# Design review: a minibinder for a FAS1 domain-containing protein

Target, a FAS1 domain-containing protein: MDIVDTAVSAGNFTTLVAAVKAADLVETLKGAGPFTVFAPTDAAFEALPAGTIDDLLKPENKAKLASILTYHVVAGKVMSTDLSDGMTPDTVNGETITIKTEGGVTINGTTVSTADIEADNGVIHVVDAVLMPKG

Starting minibinder: SPKIKIDFSGLKSSKDFFIFFAGLLLGEILAELSGDKEAEELYKNMEEQFYKAYDEYKKRKKKKNQ

A model of the two together, with the target as the first chain:
């Protein structure tokens, strides 16, 4: 399963998968990668203020949302065993994240609750809050 | 005109719409990075359908909460 299929198996994007399959885009996305995605839980998204979600869905804020989303993506396959305390890998956004491994894995202080969910084109690590770039 | 019609009936909260759009926008960005202009245009068309559906959802939610 690729990253998209894995997200669908978690039940978050069922309508998106139908749209992607109808568009015949699966083959295009299979050529991309590998990527590492830090995916927030449903509870992490629910913790966002309702006004924040509405603001990010405004068309004029599309670039801001894209910046946030790509901050959750690192090029390459990064397993938890590849992590060192204090490392600062670049994200697709261009900003770095700071990883700590003492007492559990955190990213900018946000806990990784489930690591190393493998997909065909990358790895998913589940985080308990939305990662916010400084901008 | 888009050839693909997206069914948004499964999206029942602002969170559902946000997660759907996050996936859609990420797919658009990956299509751009791949250099696949046809995929990029298709994702942009789906984005237009999304904004219409989300606006309709907001109107229905506002009515229900009055």
């Amino acid at each position: 399963m690729d990253i998209v299929d894995t997200a669908v198996s978690a039940g978050n994007f069922t309508t998106l998968v139908a749209a992607v399959k109808a568009a015949d885009l699966v083959e295009t996305l299979k050529g991309a990668g590998p990527f590492t995605v830090f995916a927030p839980t449903d509870a992490a998204f629910e913790a966002l203020p309702a006004g924040t979600i509405d603001d990010l869905l405004k068309p004029e804020n599309k670039a801001k949302l894209a910046s946030i989303l790509t901050y959750h993506v690192v090029a390459g396959k990064v397993m938890s065993t590849d992590l060192s305390d204090g490392m600062t890998p670049d994200t697709v956004n261009g900003e770095t994240i700071t990883i700590k491994t003492e007492g559990g894995v955190t990213i900018n202080g946000t806990t990784v609750s489930t690591a190393d969910i493998e997909a065909d084109n990358g790895v998913i690590h589940v985080v308990d809050a939305v990662l916010m770039p400084k901008g | 005109s888009p050839k693909i019609k997206i069914d948004f009936s499964g999206l029942k909260s602002s969170k559902d719409f946000f997660i759907f759009f996050a996936g859609l926008l990420l797919g658009e960005i990956l299509a751009e990075l791949s250099g696949d202009k046809e995929a990029e245009e298709l994702y942009k068309n789906m984005e237009e359908q999304f904004y219409k559906a989300y606006d309709e959802y907001k109107k229905r939610k506002k009515k229900k909460n009055q």

All structures and binding outcomes here were computed, and experiments might show otherwise.

## The start of the binder's first helix

When the binder mutation Phe18→Lys was modeled, the complex was destabilized. Phe18 had nestled among the target's Phe45, Ile53, Leu56, Leu57 and Leu65. The lysine variant could not be placed reliably, but burying a charge in that hydrophobic pocket would probably be costly. The starting design remained the current lead.

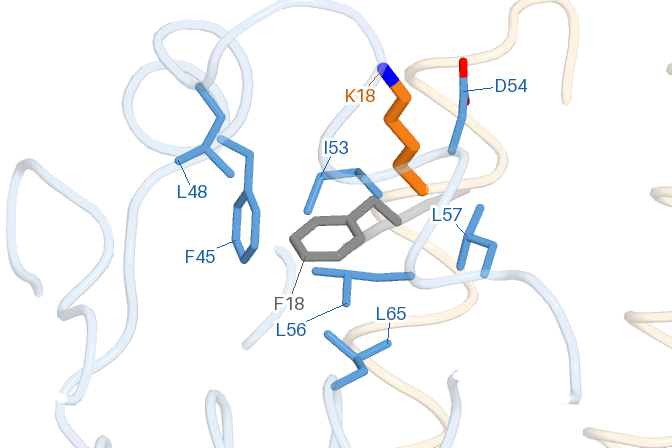
Phe18→Lys, with the old side chain gray, the new one orange, and target residues including Phe45, Ile53 and Leu57 blue. Here and below, any dashes link polar atoms that lie close in one sampled model; the description keeps to bonds found in a majority of the models.

What Phe20→Leu did to predicted binding was improve it, making this variant the current lead. The ring had rested against target Thr15, which leucine only grazed, and binder Glu47 stopped packing against target Lys62. These reduced contacts did not explain the gain.

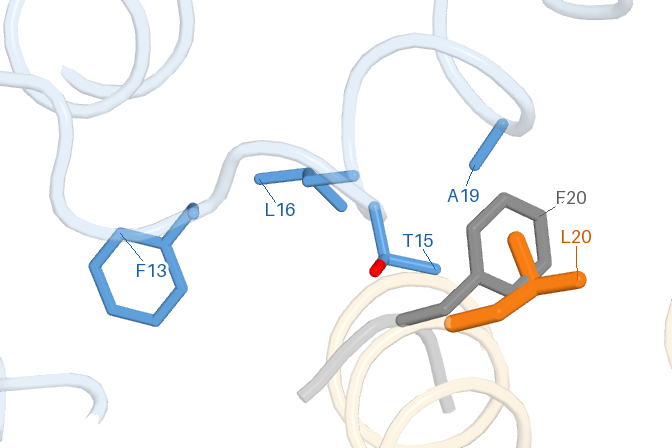
Phe20→Leu beside target Phe13, Thr15, Leu16 and Ala19.

Once Phe18→Tyr + Tyr54→Ile were in the sequence, predicted affinity was lower, and the pair was dropped. Tyr18 brought a hydroxyl to the hydrophobic pocket and lost target Leu56. Ile54 still met target Leu57 but could not make tyrosine's hydrogen bond to target Asp54. Either mutation could have been responsible.

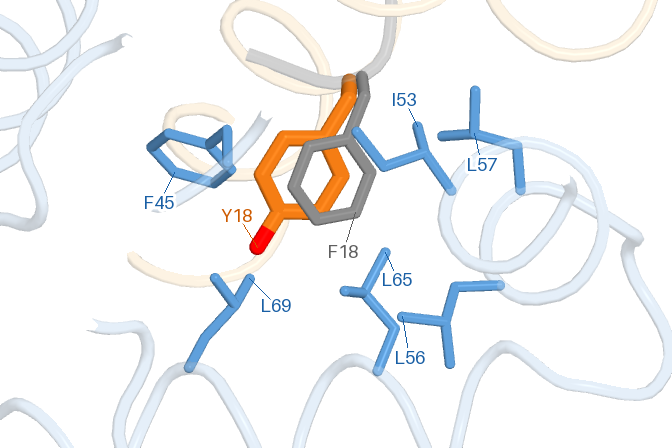
Phe18→Tyr among target Phe45, Ile53, Leu56, Leu57 and Leu65.

The modeled grip of the Phe18→Leu variant neither tightened nor loosened, so Phe18 stayed. Leucine also lost target Leu56 while keeping the other pocket contacts, suggesting that hydrophobic character mattered more than that contact or an aromatic ring.

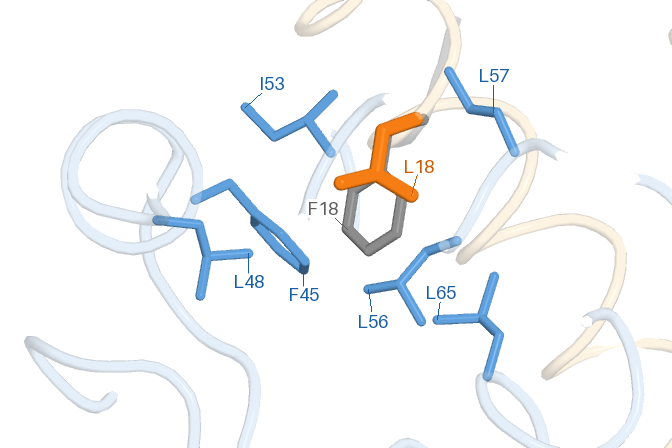
Phe18→Leu among target Phe45, Ile53, Leu56, Leu57 and Leu65.

## The middle of the first helix and the interface rim

For Leu25→Tyr + Glu28→Asp, computed affinity fell far below that of the current lead. Binder Leu25 had lain against the target's Lys62, Leu65, Ala66 and Leu69, while Glu28 formed a salt bridge with that lysine. The discarded variant gave no dependable structure. Tyrosine may have crowded the site, or the shorter aspartate may have fallen short of its partner.

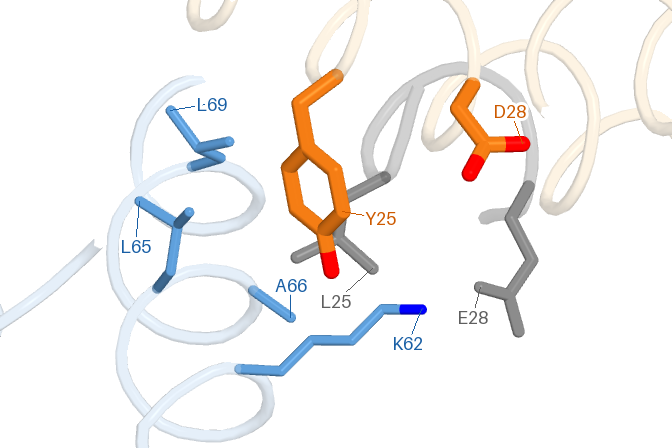
Leu25→Tyr + Glu28→Asp near target Lys62, Leu65, Ala66 and Leu69.

Lys5→Arg seemed inconsequential for predicted binding and was not kept. Neither positively charged side chain made lasting contact with the target from this binder loop.

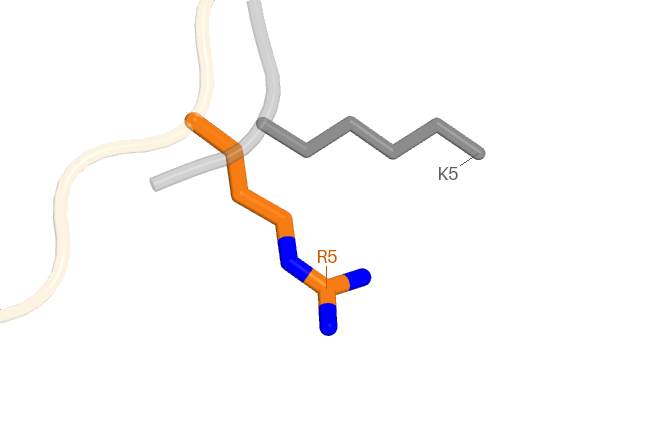
Lys5→Arg, with no target residue near enough to draw.

When Ser14→Ala was modeled, the stability of the complex was essentially unaffected, and serine stayed. Serine had brushed target Ile53 and Asp54, whereas alanine brushed Ile53 and Leu57. The hydroxyl apparently contributed little in this design.

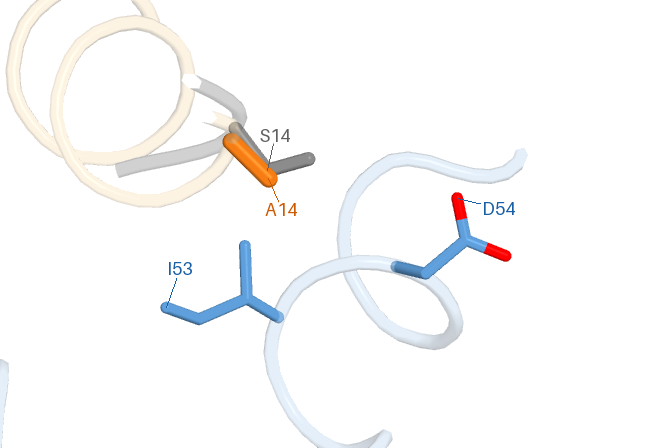
Ser14→Ala beside target Ile53 and Asp54.

The effect of Ala22→Val was to improve predicted binding, and it joined the current lead. Alanine had reached only target Leu69; valine reached Phe45 too, and binder Phe18 gained contact with target Leu48. The two extra methyl groups probably filled spare hydrophobic space.

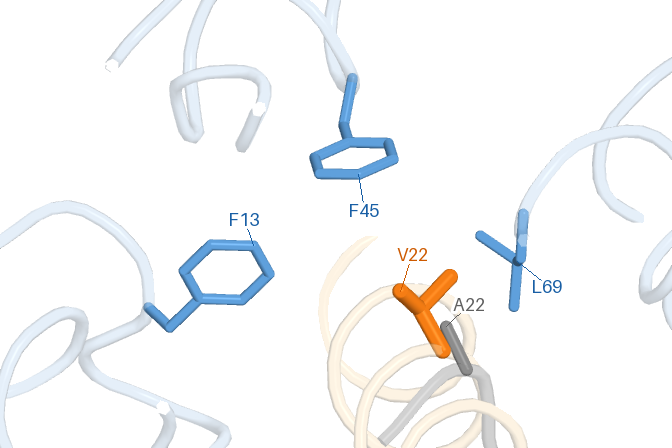
Ala22→Val with target Phe13, Phe45 and Leu69.

## Along the helical binding face

With Lys15→Gly + Leu26→Phe + Glu28→Leu + Tyr43→Val in the sequence, expected affinity was far lower, and none was retained. Lys15 had leaned on target Glu46, Leu26 had skimmed target Val37, Leu69 and Val73, and Glu28 had paired with target Lys62. On the second helix, Tyr43 had covered target Leu25 and Thr28. No trustworthy arrangement emerged, leaving several possible causes, including a lost salt bridge, disrupted packing and a helix weakened by glycine.

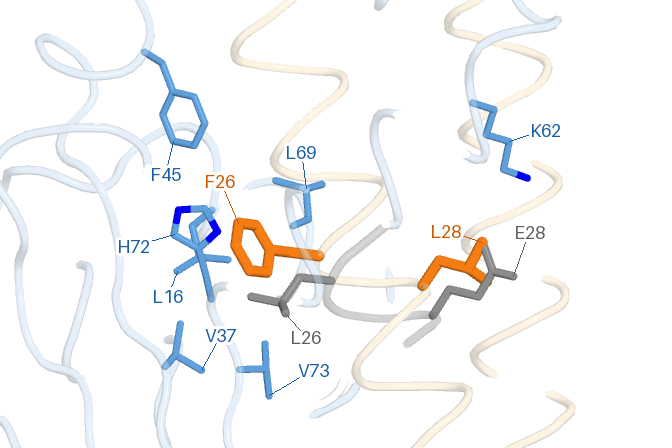
Leu26→Phe + Glu28→Leu near target Val37, Lys62, Leu69 and Val73.

The Phe21→Arg variant's predicted grip was about that of the current lead, which stood. Arginine kept the ring's contact with target Leu57, lost Leu65 and put positive charge near target Lys62. Binder Tyr51 gained a hydrogen bond to the backbone of target Leu57, while Tyr54 lost its bond to target Asp54 and Phe18 parted from target Leu48. Gains and losses may have balanced.

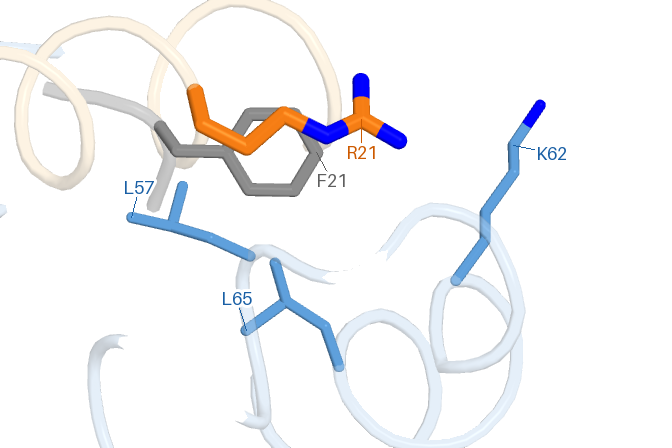
Phe21→Arg beside target Leu57, Lys62 and Leu65.

For Lys15→His, computed affinity showed no real departure from the current lead, and lysine remained. Both side chains lay against target Glu46, suggesting that this contact did not require a full positive charge.

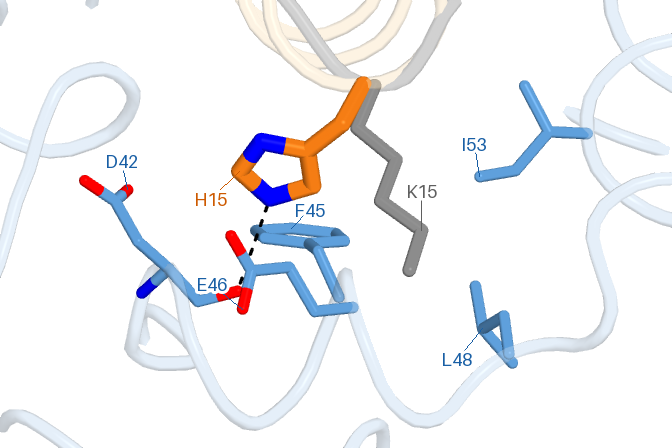
Lys15→His near target Asp42, Glu46 and Ile53.

Together, Leu20→Ala + Phe21→Leu + Gly23→Gln + Leu30→Phe appeared favorable to predicted binding, and all entered the current lead. Ala20 gave up a faint contact with target Ala19, while Leu21 preserved those with target Leu57 and Leu65. Glycine had only grazed target Leu16; Gln23 also brushed Thr14, Thr15 and Ala18. Phe30 kept target Leu29 and traded Phe35 for Val37.

The binder also shifted, bringing its Ile19, Leu26 and Glu47 against target Glu46, Leu69 and Lys62, respectively. Its Val22, Leu25 and Ser34 drew away from target Leu69, Ala66 and Ala32. The gain may have reflected this overall fit, and no single mutation could be credited.

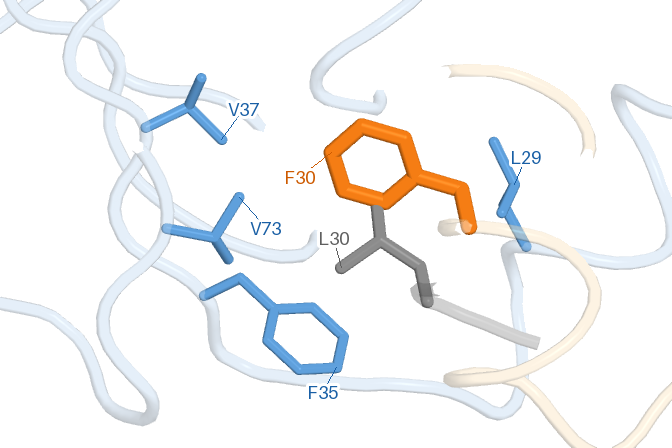
Leu30→Phe among target Leu29, Phe35, Val37 and Val73.

Modeling Leu26→Ile left the complex about as stable as before, so leucine was retained. The side chain switched from target Leu69 to Leu16, plausibly an even exchange of hydrophobic partners.

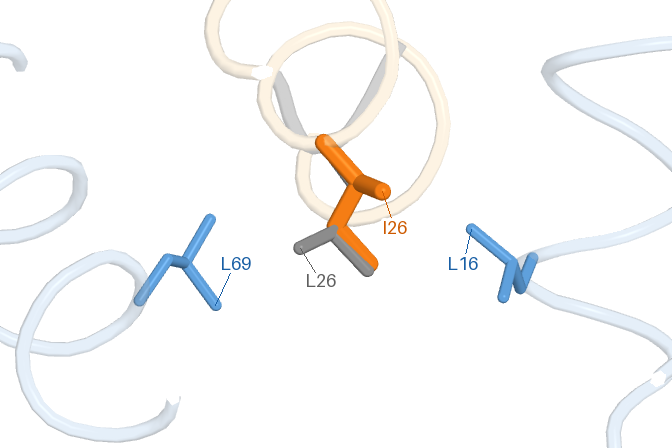
Leu26→Ile with target Leu16 and Leu69.

Relative to the current lead, Leu21→Arg + Gln23→Leu reduced predicted binding and was set aside. Arg21 held target Leu57 but lost Leu65 and approached the like charge of Lys62. Leu23 replaced glutamine's glancing contacts with packing against target Val8 and Leu16.

As the binder moved, its Val22 regained target Leu69. Its Lys15 formed salt bridges to target Asp42 and Glu46, giving up a hydrogen bond to the Glu46 backbone and packing against Glu46 and Ile53. Since Arg21 had been tolerated earlier, charge repulsion alone seemed an insufficient explanation.

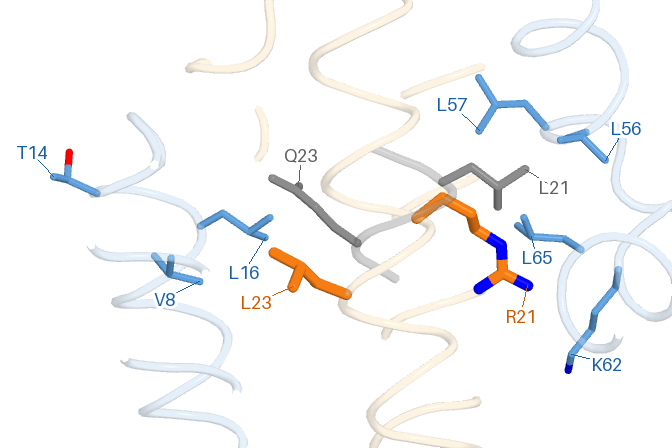
Leu21→Arg + Gln23→Leu near target Val8, Leu16, Leu57 and Lys62.

## The latter half of the first helix and the loops

Once Leu25→Val + Asp36→Asn were in place, predicted affinity was higher, and this variant became the current lead. Val25 kept target Lys62, Leu65 and Leu69 and added Ala66. In the loop, Asp36 had scarcely reached target Thr28, whereas Asn36 settled against it and formed a hydrogen bond. Binder Val22 regained target Leu69, although Ser14 lost a hydrogen bond to target Asp54 and Glu47 lost packing against target Lys62. The compact valine, the neutral amide or both may have helped.

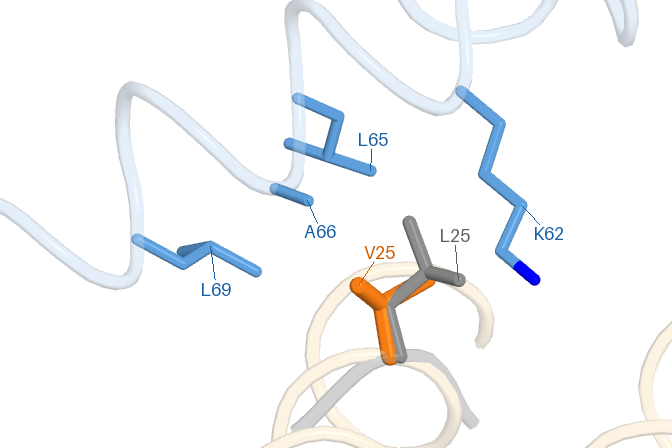
Leu25→Val among target Lys62, Leu65, Ala66 and Leu69.

The modeled grip of the Ala31→Leu variant loosened, so alanine stayed. Alanine had just grazed target Leu29, while leucine pressed against target Leu25, Thr28 and Leu29. Binder Ser14 regained its bond to target Asp54, Phe30 reached target Ile3, and Asp16 moved away from target Glu46. Binder Lys15 gained a salt bridge to Glu46 but lost its backbone hydrogen bond there and its contact with target Ile53. These changes did not clearly explain the decline, though the added bulk may have disturbed the helix's seating.

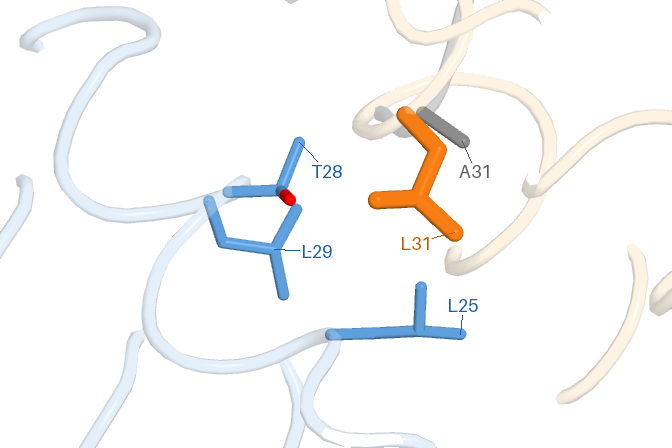
Ala31→Leu beside target Leu25, Thr28 and Leu29.

For Asp7→Met, computed affinity was level with the current lead, and the mutation was not adopted. Neither residue engaged the target consistently from this loop position.

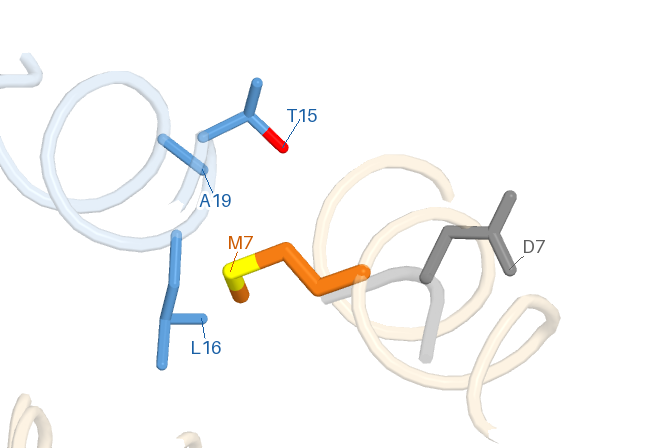
Asp7→Met with target Thr15, Leu16 and Ala19.

## The whole interface

The best design carried Phe20→Ala + Phe21→Leu + Ala22→Val + Gly23→Gln + Leu25→Val + Leu30→Phe + Asp36→Asn. It was predicted to bind far better than the starting design, with a confidently modeled interface.

Final sequence: SPKIKIDFSGLKSSKDFFIALVQLVLGEIFAELSGNKEAEELYKNMEEQFYKAYDEYKKRKKKKNQ

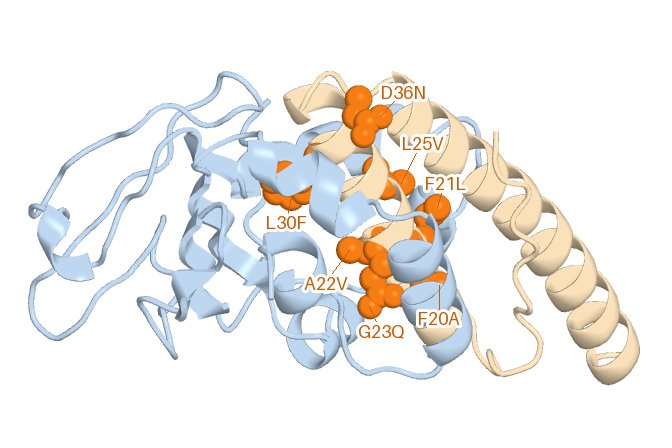
The final complex, with the target pale blue, the binder pale orange and side chains that differ from the start as orange spheres.

The predictions favored a hydrophobic face along the binder's first helix. Phenylalanine or leucine at position 18 suited the target pocket around Phe45, Ile53 and Leu57, and valine at 22 outperformed alanine against target Phe45 and Leu69. Position 26 accepted leucine or isoleucine. Leu21, Val25 and Phe30 continued the face, with polar Gln23 against target Phe13 and Asn36 bonded to target Thr28, though these were favored only in combinations. Binder Glu28 and Glu47 paired with target Lys62, while the second helix's aromatic Tyr43, Phe50, Tyr51 and Tyr54 covered target Val20, Leu25, Leu57 and Pro59.

The models disfavored lysine at binder position 18 and leucine at 31, and preferred something smaller than phenylalanine at 20. Both of the largest predicted losses involved replacing Glu28 and enlarging residue 25 or 26, which argued for keeping that glutamate and avoiding aromatic bulk at those positions, although neither effect was isolated.